Designing a minibinder against an oxidoreductase

Let us begin with a tyrosine. It sat in a loop of our target, an oxidoreductase, with an arginine as its next neighbour, at a site where aromatic side chains mingled with charged ones. Our starting point was an 85-residue minibinder placed against that site. However plausible they may sound, the structures and binding effects that follow were all computed, and none was measured.

The target sequence was: MTTGLAAAALAAALAVPAQAHGEGRPPHWELKETGTDVRFRGLAAVSRNSAWLAGSAGTVLRTGDGGRTWRNVSPPGAQDLQFRDIEAFDARRAVVLAIGEGEASRVYRTDDGGATWSESFRNTDPRAFYDCLTFFDTRRGLAMSDPVDGRFRILSTEDGGRSWNVLPNEGMPPALEGEAGFAASGQCLVASGPRDVWLATGGAARARVLHSADRGRTWKAADTPVPAGDPARGVFALAFRDRAHGIAVGGDYRADQPSPRAAATTGDGGRAWTTAAQPPPAYRSGVAWLPYGRDAALAVGPTGTDLTTDGGRTWRTVDTGSYDTVDCTPDRGCWAAGERGRVARLES

The starting binder was: MELEDKKYYYVRLKPNFEVAVSSDSLDAFGANMKYIPDKSFLNIGKIYKVRYIPEYDVFEIAVKLEFFYVKKENAELIDPEDVEK

Here is the predicted structure of the unmutated complex.
């Protein structure tokens, strides 16, 4: 039934009955050994057998054998950087984001599976701090910074992340006081289709989602019911399965703080957000639609994993292991990653 | 003035403060925490909303998905009425 208790001496305690997934074995995380204690907040699933991890100490790992082995493909000289997001086009091409003040915010691109990297962006504005990046396709993408002069700053690429330009900010609504992005899982900026992108915010009196339908040129903000009113509270991750249907998760990332209303859904492309009727029991930092069924998704966080089978309206805890981020591919390659080198692949 | 457990206060950091950093607030305290001069996300001129942790006599400051711990003696309490001015 569940191997979560045995696999996680750390308190994975699950008995998940088959009703969530019909007659088959319920999905569960199978741990993979990375041989490191790096905290991985960046994850890009390429397939069931191939994934990229990006994390602390400038670390990038890649597997091509389903997580049985991991190759260290970290950019040379990056050991003082923190990678918090990675996007992969395949097992050879990836773009990784380092966060930090000033010149610590950087973007690197590889075309050869991480054997070599090019630094394609280095922030020179001391007021900017980059949080997340996303791609619409293999050429067009965005990265976002916390507000500069009262507005979120957007970088744009049209060459697959080989070069980046700051977009004009006239189409960006004013940020709230204290409002920022959370670089918790790489999912504070997500795209669906060729032109739609959503930006999750926190740290302010309201937790918001900003939506652009023109590849980041103009944006509209919508309030969410996700916890707010503190620098540690907000929306941490988004997942859209199409331009209309999305899930937002978040809360308070301080473990001793409650996170009521930790999940919300939209059916209109982020114009309005509705609280889940039965939300996850705690802060969740990552969310991904499952590649089977239209209404199944996972939300992960430091205290567990929750499953929805009704499009995010109700959530049930299925694992108690610690993760920060989750990513899935169409061939049912779902991966999760987090603290202390922790990585898992979803099995069913 | 006696500070209360888990209550929030407003503080300004004193010059040359030292800080311990942890990515997990549940296990952030104790003899294993290393206090070093680290101001990458913190600065002296800013007022922070912090939580008091009496077990170690520290303030907890949550910034950029990290937890920063500063000894009470390295922070100046700010009257909430003065924060809005």
């Amino acid at each position: 039934m569940t191997t979560g208790l045995a696999a996680a001496a750390l308190a994975a305690a699950l008995a998940v009955p088959a009703q969530a997934h019909g007659e088959g074995r319920p999905p569960h995380w199978e741990l993979k050994e990375t041989g490191t204690d790096v905290r991985f907040r960046g994850l890009a699933a390429v397939s069931r057998n191939s994934a990229w991890l990006a994390g602390s100490a400038g670390t990038v790992l890649r597997t091509g054998d389903g997580g049985r082995t991991w190759r260290n493909v970290s950019p040379p000289g990056a050991q003082d950087l923190q990678f918090r997001d990675i996007e992969a086009f395949d097992a050879r091409r990836a773009v990784v984001l380092a966060i930090g003040e000033g010149e610590a915010s950087r973007v690197y691109r590889t075309d050869d599976g991480g054997a070599t990297w090019s630094e394609s962006f280095r922030n020179t504005d001391p007021r900017a701090f980059y949080d997340c990046l996303t791609f619409f396709d293999t050429r067009r993408g965005l990265a976002m910074s916390d507000p500069v002069d009262g507005r979120f700053r957007i970088l744009s690429t049209e060459d697959g992340g080989r070069s980046w330009n700051v977009l004009p900010n006239e189409g960006m609504p004013p940020a709230l006081e204290g409002e920022a992005g959370f670089a918790a899982s790489g999912q504070c900026l997500v795209a669906s289709g060729p032109r739609d992108v959503w930006l999750a915010t926190g740290g302010a009196a309201r937790a918001r989602v900003l939506h652009s339908a023109d590849r980041g040129r103009t944006w509209k903000a919508a309030d969410t019911p996700v916890p707010a009113g503190d620098p540690a509270r907000g929306v941490f991750a988004l997942a859209f399965r199409d331009r209309a249907h999305g899930i937002a998760v978040g809360g308070d990332y301080r473990a001793d703080q409650p996170s009521p209303r930790a999940a919300a859904t939209t059916g209109d492309g982020g114009r309005a957000w509705t609280t889940a009727a039965q939300p996850p029991p705690a802060y969740r930092s990552g969310v991904a639609w499952l590649p089977y069924g239209r209404d199944a998704a996972l939300a992960v966080g430091p205290t567990g994993t929750d499953l929805t089978t009704d499009g995010g309206r109700t959530w049930r805890t299925v694992d108690t292991g610690s993760y920060d981020t989750v990513d899935c591919t169409p061939d049912r390659g779902c991966w999760a990653a987090g603290e202390r080198g922790r990585v898992a692949r979803l099995e069913s | 003035m006696e500070l209360e457990d888990k209550k929030y206060y407003y503080v300004r950091l004193k010059p040359n403060f030292e800080v311990a950093v942890s990515s997990d607030s549940l296990d952030a305290f104790g003899a294993n925490m290393k206090y070093i001069p680290d101001k990458s996300f913190l600065n002296i001129g800013k007022i922070y909303k912090v939580r008091y942790i009496p077990e170690y006599d520290v303030f907890e400051i949550a910034v950029k998905l990290e937890f920063f711990y500063v000894k009470k003696e390295n922070a100046e309490l700010i009257d909430p009425e003065d924060v809005e001015k």

In the starting model, the binder's stretch from Ala62 to Phe67 ran past that tyrosine, the target's Tyr253, and its neighbour Arg254. A script chose the mutations, and each variant was built on and compared with the best design up to that point, which we will call the template.

1. The predicted binding call for Lys49→His was essentially no change. Lys49, on the binder's third strand, had only grazed the target's Gly229 and Asp230, and histidine made no lasting contact at all. Nearby, the binder's Arg51 picked up some packing against the target's Asp256. With so little to lose at position 49, a shorter and largely uncharged side chain apparently mattered little. The starting design remained the template.

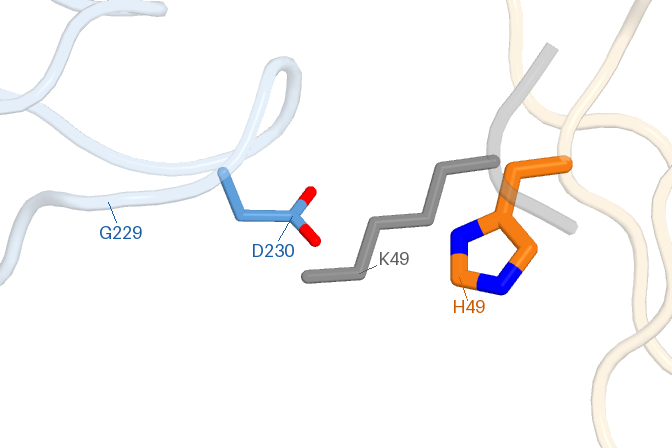
Lys49→His near the target's Gly229 and Asp230, with the old side chain in gray, the new one in orange and target residues in blue. These views use one predicted model apiece and draw its polar contacts as dashes; the description keeps to bonds found in a majority of the models.

2. It seemed from the model that Leu65→Phe, placed in the template, was unfavorable to binding. Leu65, in the loop between the binder's fourth and fifth strands, had nestled among the target's Arg41, Phe182, Ala183, Ala184, Phe236 and Tyr253, and its backbone had hydrogen-bonded to Tyr253. With phenylalanine, the binder could not be placed reliably, so there were no new contacts to inspect. Both side chains are hydrophobic, which suggests that the rigid, larger ring was the wrong shape for this pocket. Leucine stayed.

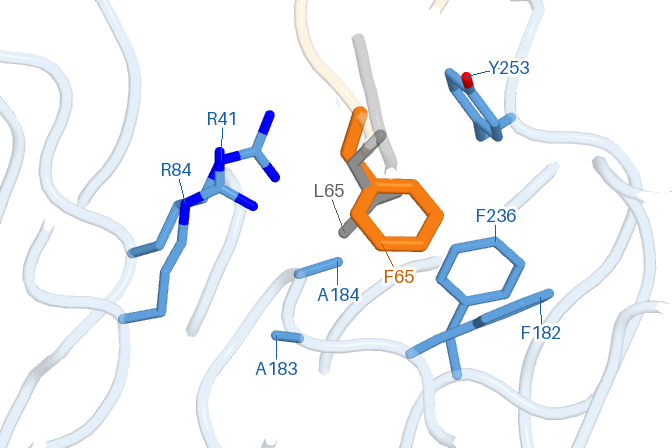
Leu65→Phe among the target's Arg41, Phe182, Ala184, Phe236 and Tyr253.

3. Predicted affinity for the target after Arg51→Lys improved. From the binder's third strand, arginine had formed a salt bridge with the target's Asp256. Lysine paired with Asp230 instead, although this left it near the positive charges of the target's Arg233 and Arg254. So the charge was kept and the partner changed. Perhaps lysine's compact amino group suited this crowded, charged patch better than the broad guanidinium, but one salt bridge traded for another does not fully explain the gain. This variant became the template.

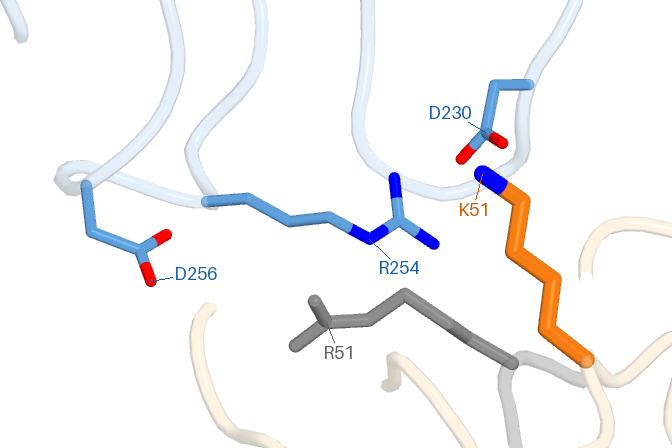
Arg51→Lys beside the target's Asp230, Arg254 and Asp256.

4. According to the structural model, Leu65→Arg greatly decreased binding to the target. Where leucine had filled the pocket lined by the target's Phe182, Phe236 and Tyr253, arginine yielded no dependable arrangement of the complex. Burying a charge costs it its surrounding water, and this pocket had the target's own Arg41 in its wall. Length and charge probably both counted against the mutation, and it was dropped.

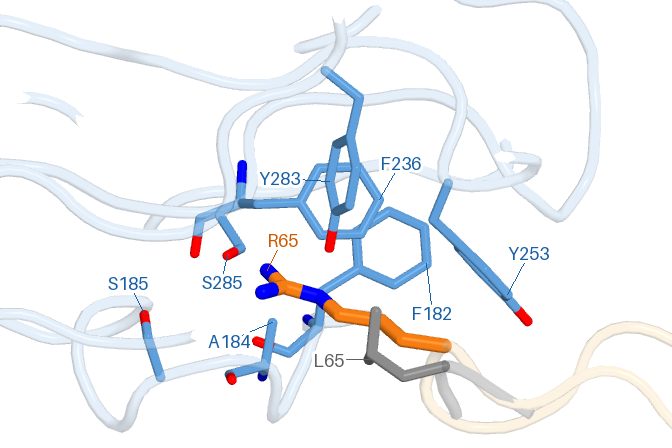
Leu65→Arg with the target's Phe182, Ala184, Phe236, Tyr253 and Tyr283.

5. Ala62→Lys left the binder's predicted hold on the target far looser than the template's. In the template, this alanine on the binder's fourth strand only brushed the target's Pro231, Ala232 and Tyr253, yet the lysine variant had no trustworthy docking. Light contact need not mean spare room. The methyl group may have marked a place where the two proteins came too close to admit a long, charged side chain. Alanine was retained.

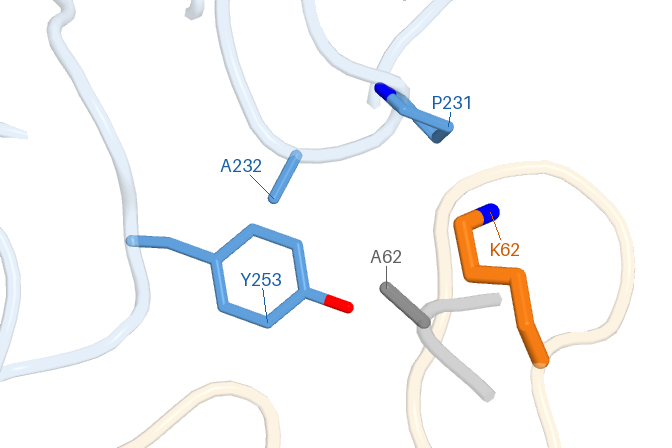
Ala62→Lys facing the target's Pro231, Ala232 and Tyr253.

6. The computed binding call for Leu65→Ile was a large loss. Leucine's packing against the target's Phe182, Phe236 and Tyr253 gave way to a complex that could not be modelled with any certainty. Notice that these two side chains have the same size and much the same greasiness. Isoleucine, however, branches right next to the backbone, so it may have reached less deeply or crowded the backbone hydrogen bond to Tyr253. Shape evidently mattered here, and the template kept its leucine.

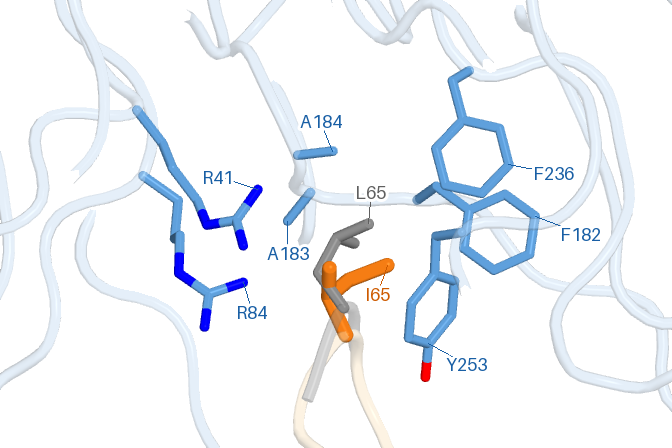
Leu65→Ile surrounded by the target's Arg41, Phe182, Ala183, Phe236 and Tyr253.

7. It appeared that Lys64→Ser/Leu65→Lys, introduced into the template, was strongly unfavorable to predicted binding. The binder's Lys64 had been a busy loop residue. It formed salt bridges with the target's Asp131 and Asp146, hydrogen-bonded to the backbone of Gly181 and lay against Phe129, while its own backbone bonded to Arg84. Serine has neither the reach nor the charge for those side-chain contacts, and lysine at 65 would bring a charge to the leucine pocket. No credible binding mode emerged, and either mutation could have been responsible. Neither was carried forward.

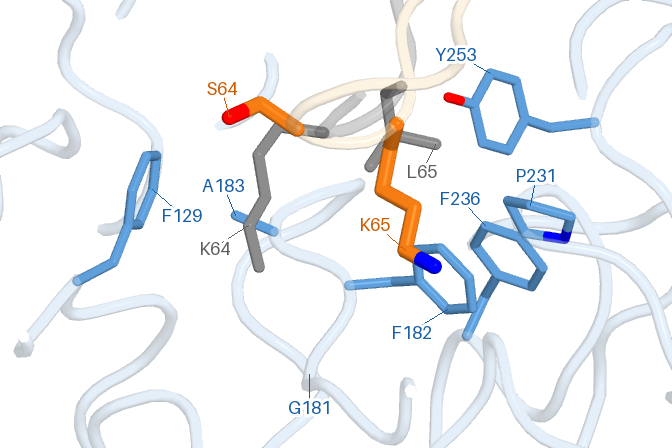
Lys64→Ser/Leu65→Lys with the target's Phe129, Gly181, Phe182, Phe236 and Tyr253.

8. Modelled affinity after Glu66→Pro was sharply reduced. Glu66, at the start of the binder's fifth strand, had made a salt bridge with the target's Arg84 and a backbone hydrogen bond to Tyr253. The proline variant found no well-defined position on the target. Proline carries no charge, lacks a backbone NH and restricts the chain's shape, so it plausibly threatened both interactions at once. The template stood.

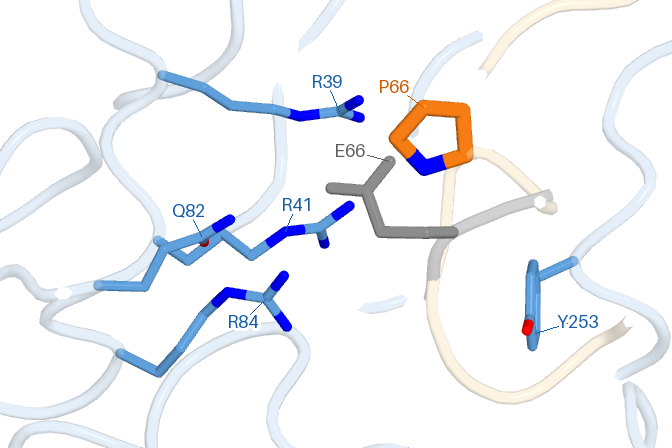
Glu66→Pro near the target's Arg41, Gln82, Arg84 and Tyr253.

9. In the structural model, Glu60→Pro decreased binding to the target by a wide margin. From the binder's fourth strand, Glu60 had formed a salt bridge with the target's Arg254, and with proline the binder's placement became uncertain. The loss of that charge pair is one likely cause. Proline also fits poorly within a strand, and this one led straight into the binder's main contact loop. The variant could not separate the two explanations, and it was set aside.

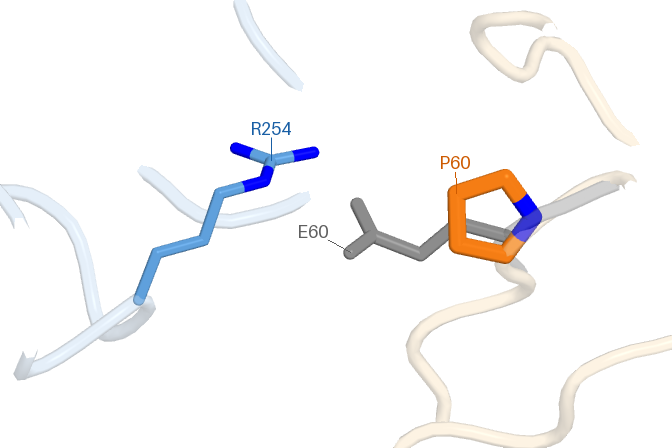
Glu60→Pro opposite the target's Arg254.

10. Lys51→Arg/Leu65→Gln left the binder with a much looser computed grip than the template had. Lys51 had paired with the target's Asp230 and Leu65 had occupied its pocket, but the double variant gave no reliable complex. The first mutation undid the gain of variant 3, while the second offered a polar amide to a mostly nonpolar hollow. Since the starting design had docked with Arg51, glutamine was the likelier cause of the collapse, though it was never tested alone. Both mutations were discarded.

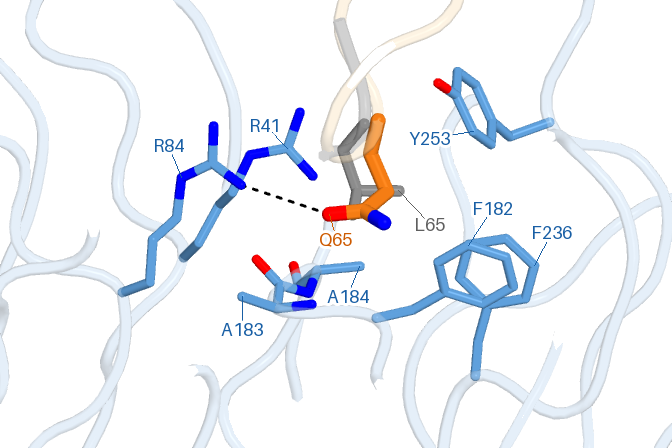
Leu65→Gln amid the target's Arg41, Phe182, Ala184, Phe236 and Tyr253.

11. For Lys51→Gly/Lys64→Leu, the predicted binding call was a heavy loss. The binder gave up two positive charges, one that had met the target's Asp230 and one that had met Asp131 and Asp146, and the model offered no convincing pose. Leucine might still pack against the target's Phe129, but it could not satisfy the aspartates, and glycine may also have loosened the binder's third strand. We could not apportion the blame, and both lysines stayed.

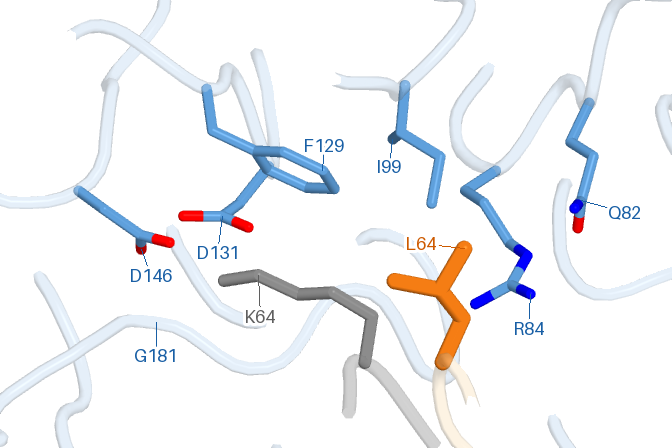
Lys64→Leu beside the target's Ile99, Phe129, Asp131, Asp146 and Gly181.

12. It seemed that Phe41→Met, placed in the template, was highly favorable to modelled binding. In this binder loop, phenylalanine had rested on the target's Gln82, Ile99 and Phe129, whereas methionine rested on Ile99 alone. Other contacts moved as well. The binder's Asn43 gained hydrogen bonds to the target's Glu101 and the backbone of Pro126, and its Ala62 settled against the target's Pro231, while its Leu65 lost touch with the target's Ala183 and Phe236. A reasonable reading is that the slimmer, flexible side chain stayed hydrophobic while letting its loop seat more closely. This variant became the new template.

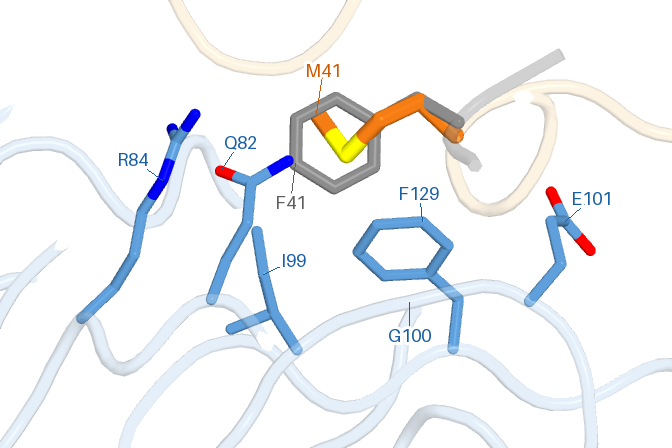
Phe41→Met next to the target's Gln82, Ile99, Glu101 and Phe129.

13. Expected affinity for the target after Leu42→His was greatly reduced. Old and new side chains alike, in the same binder loop, made only glancing contact with the target's Glu101, but the whole binder shifted. Its Ser40 lost a backbone-to-backbone hydrogen bond with Glu101. Its Tyr8 left the target's Asp230 for Asp256 and Gln257, and its Ser23 gained a backbone hydrogen bond to the target's Arg39. Leucine may have been supporting the loop's shape in a way that a polar ring could not, although its own target contacts did not explain the result. The mutation was not kept.

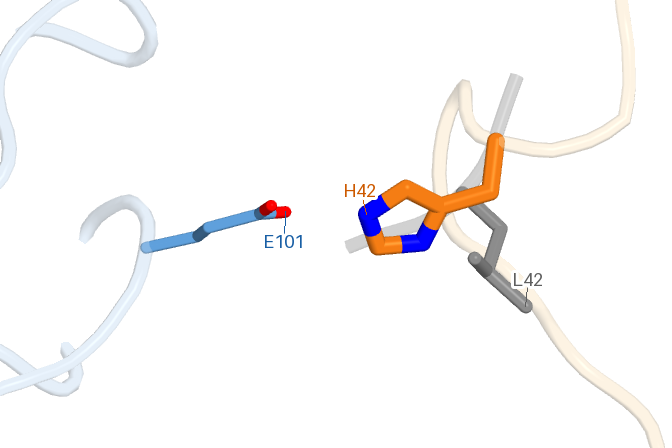
Leu42→His near the target's Glu101.

14. According to the structural model, Asp27→Pro/Ile36→Val increased binding to the target. Both positions lay in binder loops, and neither had a persistent contact with the target before or after, so the interface offered no explanation. Proline can stiffen a loop, and valine trims a side chain by one carbon, so an indirect effect on the binder's shape was conceivable. Neither mutation could be credited alone, and the pair went into the template together.

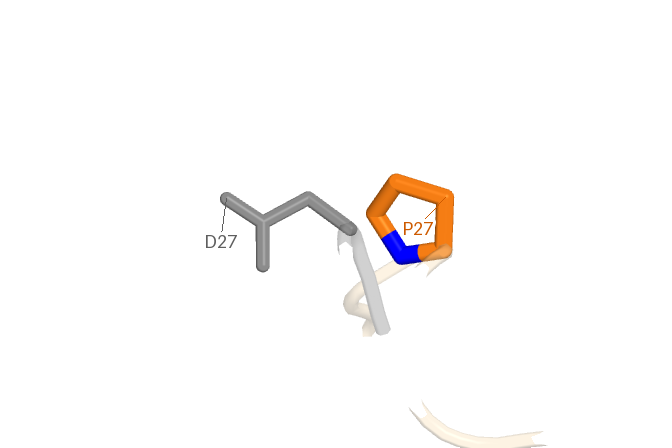
Asp27→Pro, with no target residue close enough to be drawn.

15. Glu66→Trp left the predicted hold on the target much looser than in the template. Tryptophan did find packing, against the target's Gln82, Ile99 and Phe129, but position 66 lost both its salt bridge with Arg84 and its backbone hydrogen bond to Tyr253. The binder shifted much as in variant 13: its Tyr8 moved from the target's Asp230 to Asp256 and Gln257, its Ser23 made a backbone bond to the target's Arg39, and its Ser40 let go of the target's Glu101. New hydrophobic surface apparently could not repay the lost polar anchors. Glutamate stayed.

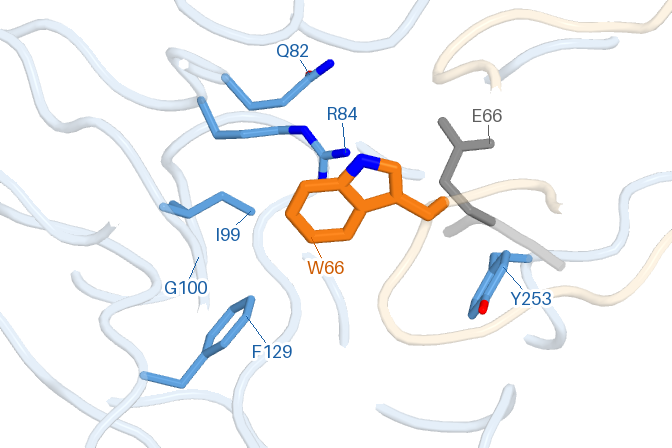
Glu66→Trp among the target's Gln82, Arg84, Ile99, Phe129 and Tyr253.

The best design overall was therefore variant 14, carrying Asp27→Pro/Ile36→Val/Phe41→Met/Arg51→Lys. It was predicted to bind far better than the starting design, and its interface was modelled with confidence.

Its sequence was: MELEDKKYYYVRLKPNFEVAVSSDSLPAFGANMKYVPDKSMLNIGKIYKVKYIPEYDVFEIAVKLEFFYVKKENAELIDPEDVEK

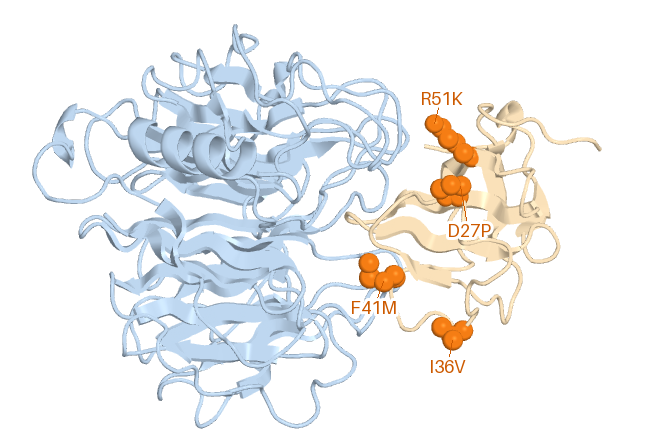
The final complex, with the target in pale blue, the binder in pale orange and the side chains that differ from the start as orange spheres.

So what did this target want from a binder? Above all, the predictions favored an intact run of binder residues from 62 to 67, with backbone hydrogen bonds from Val63, Leu65 and Glu66 to the target's Tyr253, and with Phe67 lying on the target's Tyr253 and Arg254. Position 62 preferred a small side chain beside the target's Pro231 and Ala232. Position 65 preferred leucine in the pocket formed by the target's Arg41, Phe182, Ala184 and Tyr253, and every replacement tried there, even isoleucine, did worse.

Around that core, the predictions favored matched charges: the binder's Lys64 for the target's Asp131 and Asp146, Glu66 for the target's Arg84, Glu60 for the target's Arg254, and lysine over arginine at 51 for the target's Asp230. The case for Lys64 rested on its contacts and on double mutants only. At binder position 41 they favored flexible methionine over phenylalanine, lying on the target's Ile99 and, in the final model, Phe129. Keeping Leu42 went with a loop in which the binder's Ser40 and Asn43 could bond to the target's Glu101.

The changes to avoid, by these predictions, were charge, polarity or a different shape at 65, a long side chain at 62, proline at 60 or 66, histidine at 42, and trading the salt bridge at 66 for aromatic bulk.